The starting design was a 126-residue nanobody (VHH) modelled against the strands of a DUF922 domain-containing protein from Algibacter, with its long CDR3 loop reaching a neighbouring helix.

Target sequence: MIKILAFLFCTISFQTGEAVISWEDGYKLSWSDFKGKPKQNSGAVAETASGISFGFSVKELNSNIVSYTTEVHAYFSVEKSWFHKDKASDYILEHEQLHFDITELFARKFRKEIAQQKVSNDIKAKLKVIYKKHVTDLGMMQKRYDAETDHSKKIDAQQRWQLFIKKELDKLSKFKLIE

Starting nanobody: EVQLVESGGGVVQPGGSLRLSCAASGFTFKNFIMHWVRQAPGKGPEWVSSIGQSGKIILYADSVKGRFTISRDNSKNTLYLQMNSLRPEDTALYYCARTGGPVILDEGTPEIPDYSSQGTLVTVSS

All structures and binding effects described here were computed, and none was measured. Numbering is sequential along each chain and follows no antibody scheme.

In the binder's CDR1, K30 formed a salt bridge with target E24, while N31 and F32 lay along target A19 to S22. In CDR2, Q53 hydrogen-bonded to target S53, and S54 and I57 met target E71. In CDR3, R98 bonded to the backbone of target G17, V103 paired its backbone with target F54, I104 rested on target F54 and Y131, and D106 formed a salt bridge with target K128.

The first binder mutant, L59T+L105V, was predicted to bind far worse than the start, which remained the current lead. L59 had only brushed target S57, and L105 had no consistent partner. Both replacements shortened a leucine, but the mutant could not be placed reliably, and such sparse contacts did not explain the loss.

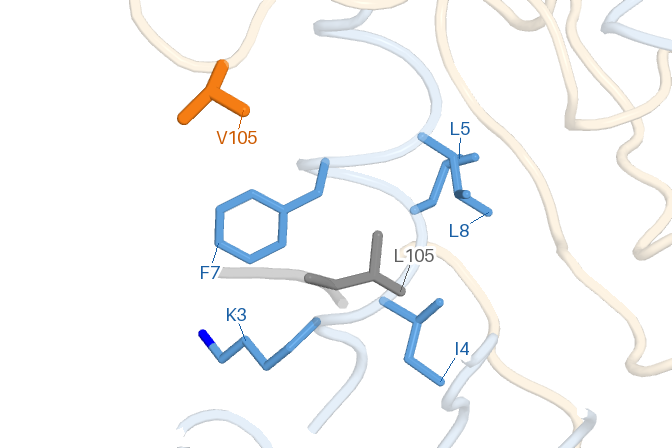
L105V overlaid on the earlier pose near target K3, I4, L5, F7 and L8, with the old side chain gray, the new one orange and target residues blue. Here and below, any dashes link polar atoms that lie close in one sampled model; a bond that most other predictions lack is treated as absent in the text.

G101F+D106Q+I112W was also far less likely to bind, by the model, and had no dependable pose. Glutamine removed the charge that had paired with target K128, and phenylalanine added bulk where G101 had skimmed target E18, V20 and Y75. Either could have hurt, as could the tryptophan, although I112 had made no lasting contact.

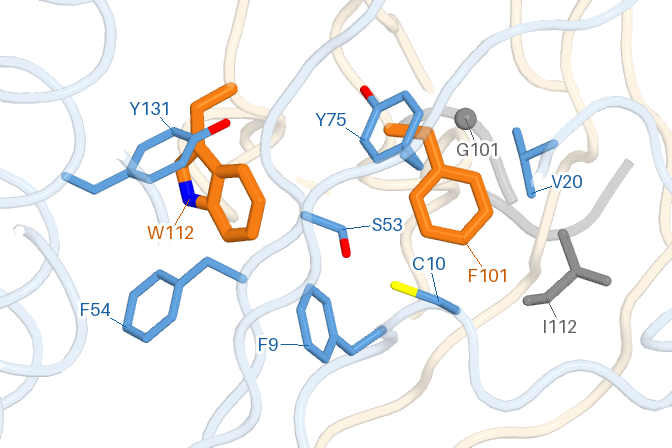
G101F and I112W with target residues including V20, F54, Y75 and Y131.

For S54K+L59M+R98T, predicted binding fell sharply. The mutations replaced the serine that hydrogen-bonded to target E71, the leucine near target S57 and the arginine that met target T16 and G17. Threonine probably lacked arginine's reach, but no credible complex emerged to check this against.

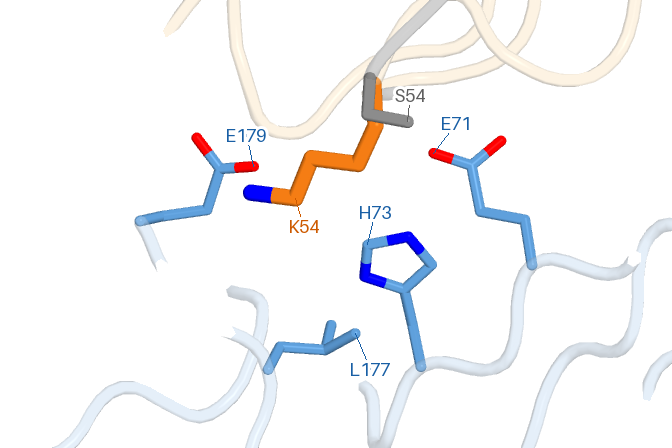
S54K beside target E71, H73, L177 and E179.

I57V was predicted to bind better and became the current lead. Valine, one carbon smaller, gave up target T69 but still lay against target G55, F56, T70 and E71. The nanobody shifted, and the backbones of binder G55, K56 and V57 gained hydrogen bonds to target E71. The smaller side chain seemingly let CDR2 settle around the glutamate, whose carboxylate is a good acceptor for backbone amides.

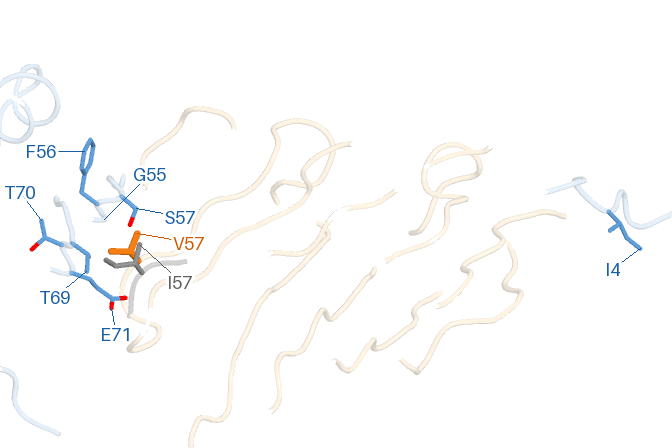
I57V among target G55, F56, T69, T70 and E71.

Adding L59P+G101A+Y115N made binding much less likely, by the model, and left the pose uncertain. In the lead, L59 rested on target S57, G101 lay near target Y75, and Y115 contacted target S13 and F14. Proline may have distorted the binder's strand, alanine may have crowded the interface, or the aromatic ring may have been missed.

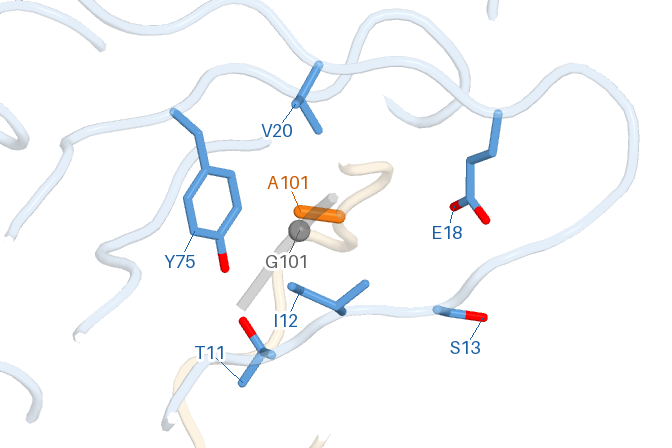
G101A with target S13, E18, V20 and Y75.

Q53E+P102L+V103F was predicted to bind far worse than the lead and could not be positioned with confidence. Q53 had contacted target S53, E71 and H73, P102 had leaned on target Y75, and V103 had paired with the backbone of target F54. A negative charge near target E71 and a bulkier, less constrained CDR3 were both plausible causes.

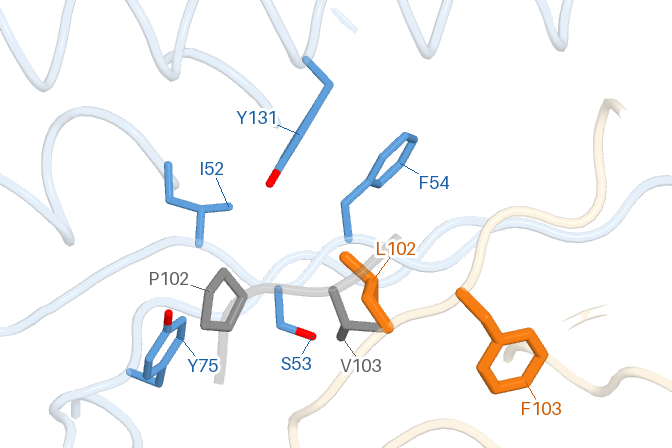
P102L and V103F overlaid on the earlier pose, with target F54, Y75 and Y131.

With G52S, the nanobody was about as likely to bind as before, by the model, and the lead stood. Glycine had scarcely reached target E71, whereas serine touched it and donated a hydrogen bond. Binder Q53, G55 and K56, however, lost their backbone bonds to the same glutamate, so gain and loss apparently cancelled.

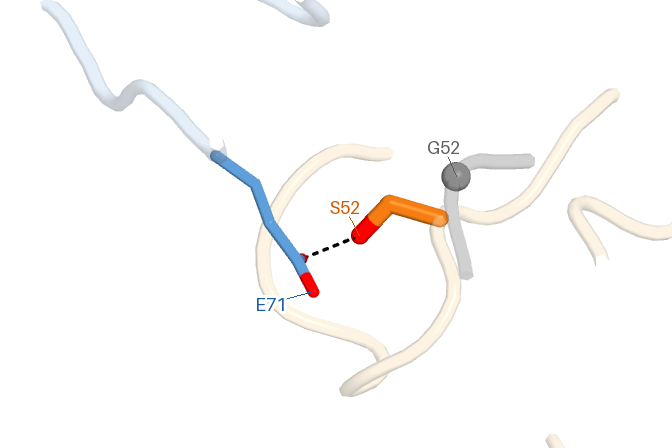
G52S next to target E71.

Q53Y+Y115F gave much worse predicted binding and no trustworthy pose. A rigid ring may not have fitted where glutamine had bonded to target S53 and lain against target H73. Y115F removed only a hydroxyl from a residue contacting target S13 and F14, making it the milder change chemically, though neither was tested alone.

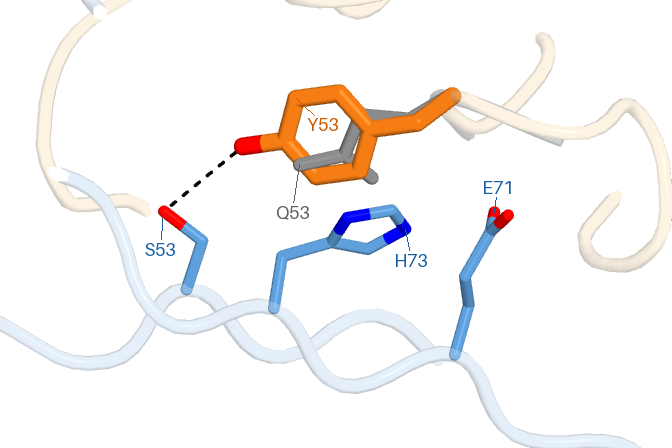
Q53Y with target S53, E71 and H73.

The mutant N31T+L59T+V103M was far less likely to bind, by the model. T31 kept the contact with target S22 and M103 kept the backbone pairing with target F54, but T59 lost target S57 and the nanobody moved. Threonine may have been too short there, yet that alone hardly explained so large a drop.

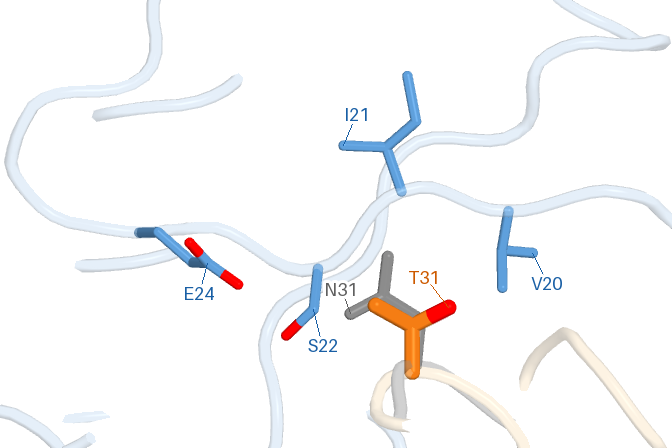
N31T alongside target V20, I21, S22 and E24.

G52S+S54L was predicted to bind better, and both mutations joined I57V in the current lead. S52 again bonded to target E71. Position 54 lost its side-chain bond to that glutamate but kept the backbone one, and leucine spread across target E71, H73, L177 and E179. Binder K56 gained a bond to the backbone of target I178, while binder G55 and V57 lost theirs to target E71. Since G52S alone had been neutral, leucine's broader packing probably made the difference, perhaps helped by S52 supplying the missing hydroxyl.

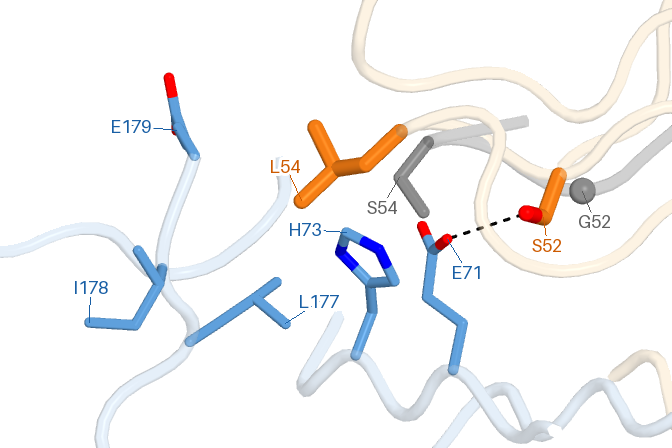
S54L and G52S with target E71, H73, L177, I178 and E179.

On this background, N31V+T99Y was predicted to bind much worse. Valine still covered target V20 to S22 but could not reproduce asparagine's hydrogen bond to the backbone of target V20. T99 had grazed target G17, and tyrosine found no stable partner. The pose changed and binder E107 stopped packing against target K124, possibly because the larger ring displaced CDR3.

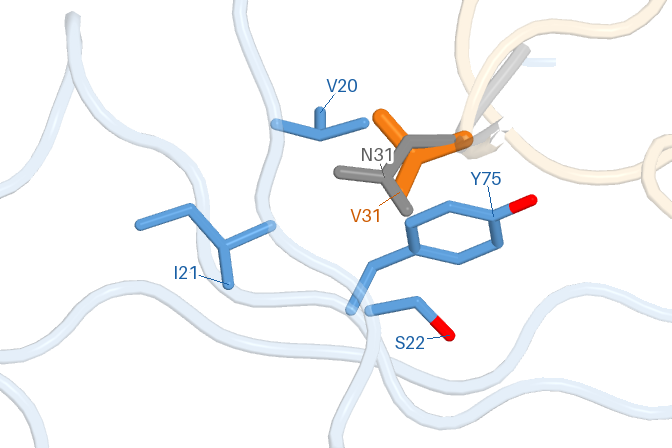
N31V near target V20, I21, S22 and Y75.

By the model, Q53K+G101P was far less likely to bind, and its placement was unresolved. Lysine put a longer, charged side chain where Q53 had met target E71 and H73. Proline restricted the backbone where glycine had passed close to target V20 and Y75, and may have ruled out the required loop shape.

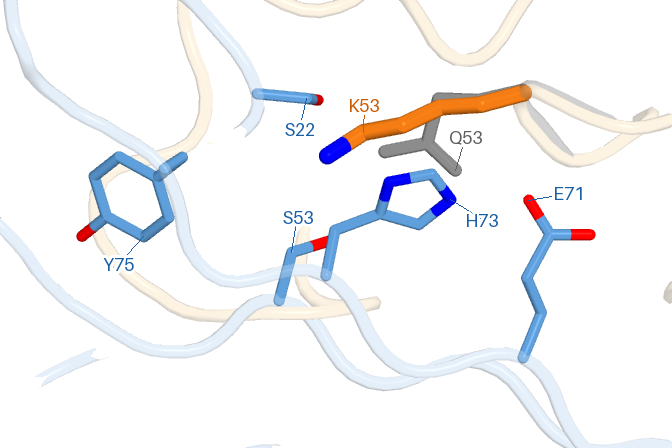
Q53K overlaid on the earlier pose, with target S53, E71, H73 and Y75.

F32Y+E107D+Y115S was more likely to bind, by the model, and became the current lead. Y32 preserved the ring's packing against target A19 and V20 and added a hydrogen bond to the backbone of V20, as binder N31 lost its own. The shorter D107 kept the salt bridge to target K124, and no longer touched target V58 or approached the like-charged target E60. Position 115 was by now peripheral with either residue. The new hydroxyl and reduced repulsion were reasonable explanations, but their shares could not be separated.

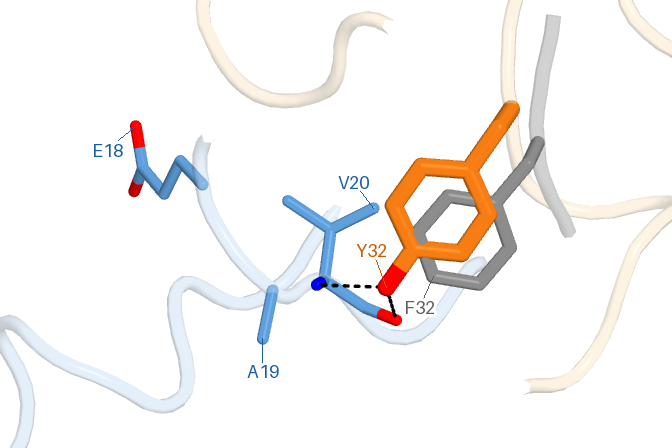
F32Y against target E18, A19 and V20.

I33Y+L59Y+G101Y was predicted to bind worse. Y101 bonded to target E18 and lay against target Y75, but Y59 lost the packing against target S57, and position 33 remained marginal. As the nanobody shifted, binder Q53, V103 and I104 lost their respective interactions with target S53, F54 and Y131. The added rings seemed to win local contacts at the expense of the central ones.

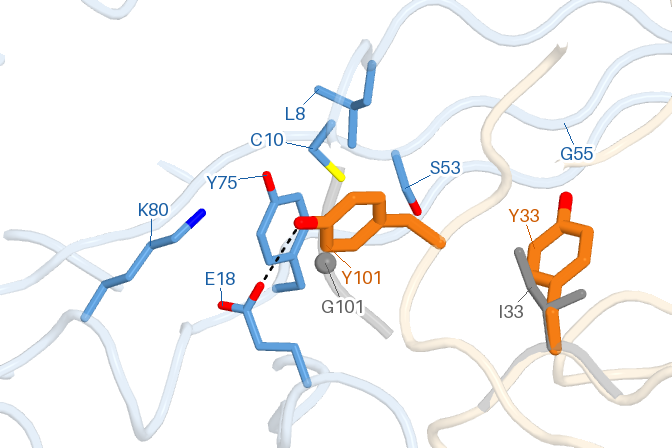
G101Y and I33Y, with the old binder overlaid on the new pose, near target E18, S53, G55 and Y75.

The pair D107E+P113I made binding less likely, by the model. Glutamate retained the salt bridge with target K124 but came close to target E60 again, in an altered pose. I113, like proline, only grazed target Q15. Repulsion between the acids, with nothing to offset it, may have accounted for the decline.

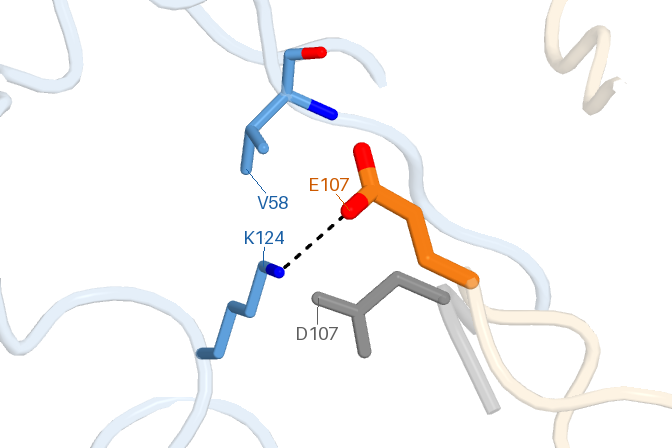
D107E with target V58 and K124.

L54S+V57I+L105F, which restored two starting residues, was predicted to bind worse. Serine regained its bond to target E71 but surrendered leucine's packing, and isoleucine again reached target T69. F105 kept the backbone pairing that L105 now made with target F54 and F56, and also touched target G55. New hydrogen bonds formed elsewhere, but binder Q53 lost its bond to target S53. The result agreed with the earlier preference for L54 and V57, leaving the effect of F105 unknown.

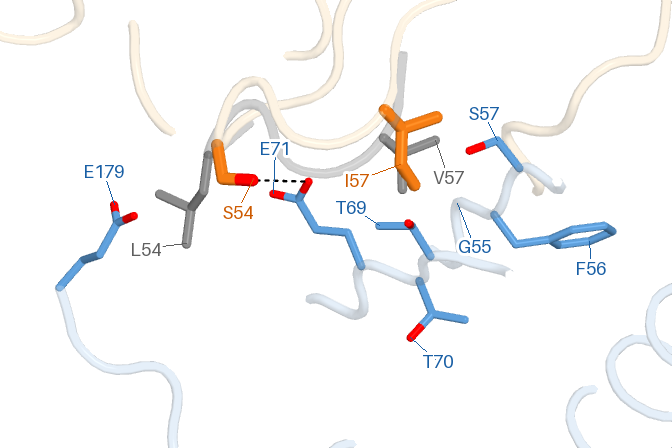
V57I and L54S among target G55, F56, T69, T70, E71 and E179.

D107E+G108D+P113I was predicted to bind better and took over as the current lead. In a shifted pose, I113 paired its backbone with target A6 and rested on target F7, and E107 held target K124 without the close approach to target E60. Binder V2 and T28 gained contacts with target G17 and E18, respectively. Only G108D distinguished this mutant from D107E+P113I, so it was decisive in this setting. D108 barely reached target M1, however, so its effect was presumably indirect, perhaps through the shape of the loop.

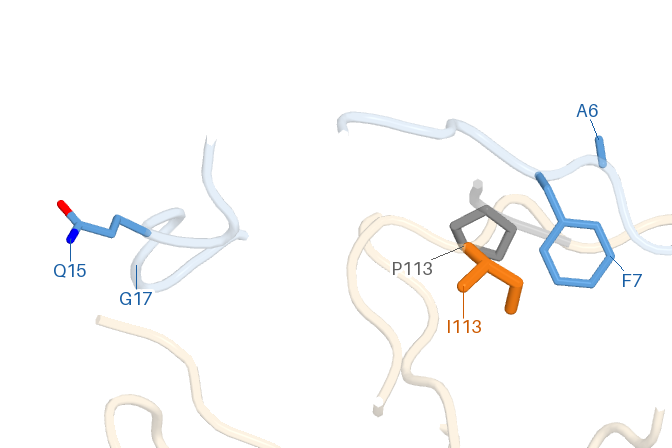
P113I with target A6, F7, Q15 and G17.

Y32A+L54V+R98Y was far less likely to bind than that lead, by the model. Alanine lost all of Y32's interactions with target E18, A19 and V20. Valine kept target E71 but exchanged target H73 and L177 for E179, and Y98 lacked arginine's bond to the backbone of target G17. The nanobody moved, and binder V2 and T28 lost their new contacts. Despite some gains by binder N31 and I113, the hold on target G17 to V20 appeared much weakened.

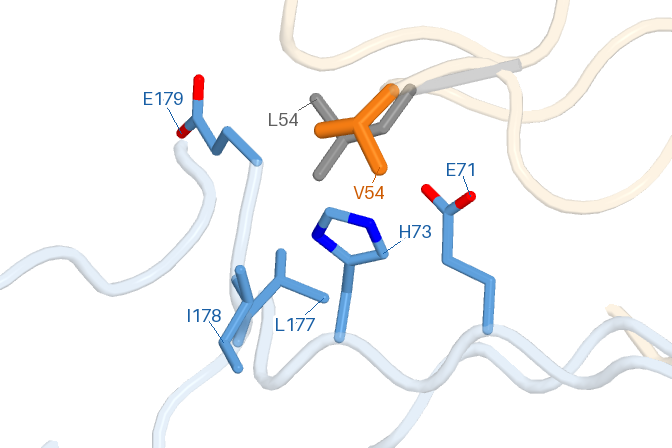
L54V beside target E71, H73, L177, I178 and E179.

The best design overall carried F32Y+G52S+S54L+I57V+G108D+P113I+Y115S, with position 107 back at its original glutamate. It was predicted to bind far better than the start, and its interface was modelled with confidence.

Final nanobody: EVQLVESGGGVVQPGGSLRLSCAASGFTFKNYIMHWVRQAPGKGPEWVSSISQLGKVILYADSVKGRFTISRDNSKNTLYLQMNSLRPEDTALYYCARTGGPVILDEDTPEIIDSSSQGTLVTVSS

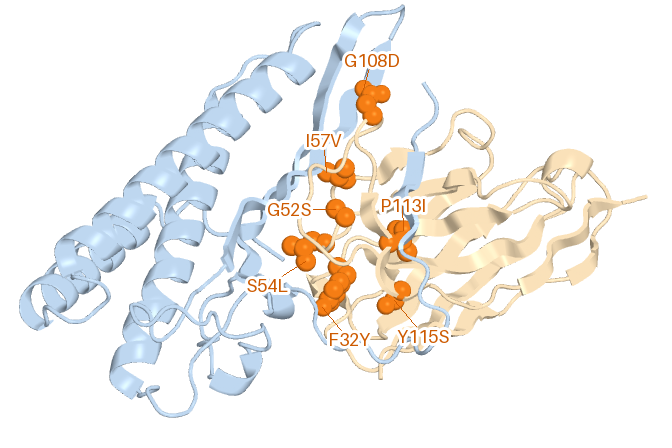
The whole final complex, with the target pale blue, the binder pale orange and side chains that differ from the start as orange spheres.

The predictions favored a binder whose CDR2 wrapped around target E71, with a compact valine at 57, a leucine at 54 long enough to reach target H73 and L177, and S52 and backbone groups supplying hydrogen bonds. Along target G17 to V20, the preferred design offered R98 and an aromatic ring with a hydroxyl at 32. Its CDR3 paired backbones with target F54 and F56 through V103 and L105, laid I104 on target Y131, and set acids at 106 and 107 against target K128 and K124. With D108 in the loop, hydrophobic I113 joined binder V37, P45 and Y95 around target F7.

The predictions disfavored mutants that replaced binder G101, Q53, L59, N31 or R98, although these changes always came with others and none was shown to be harmful alone. They also suggested keeping the acid at 107 clear of target E60, and avoiding bulk that gains a local contact while disturbing the backbone pairing with target F54.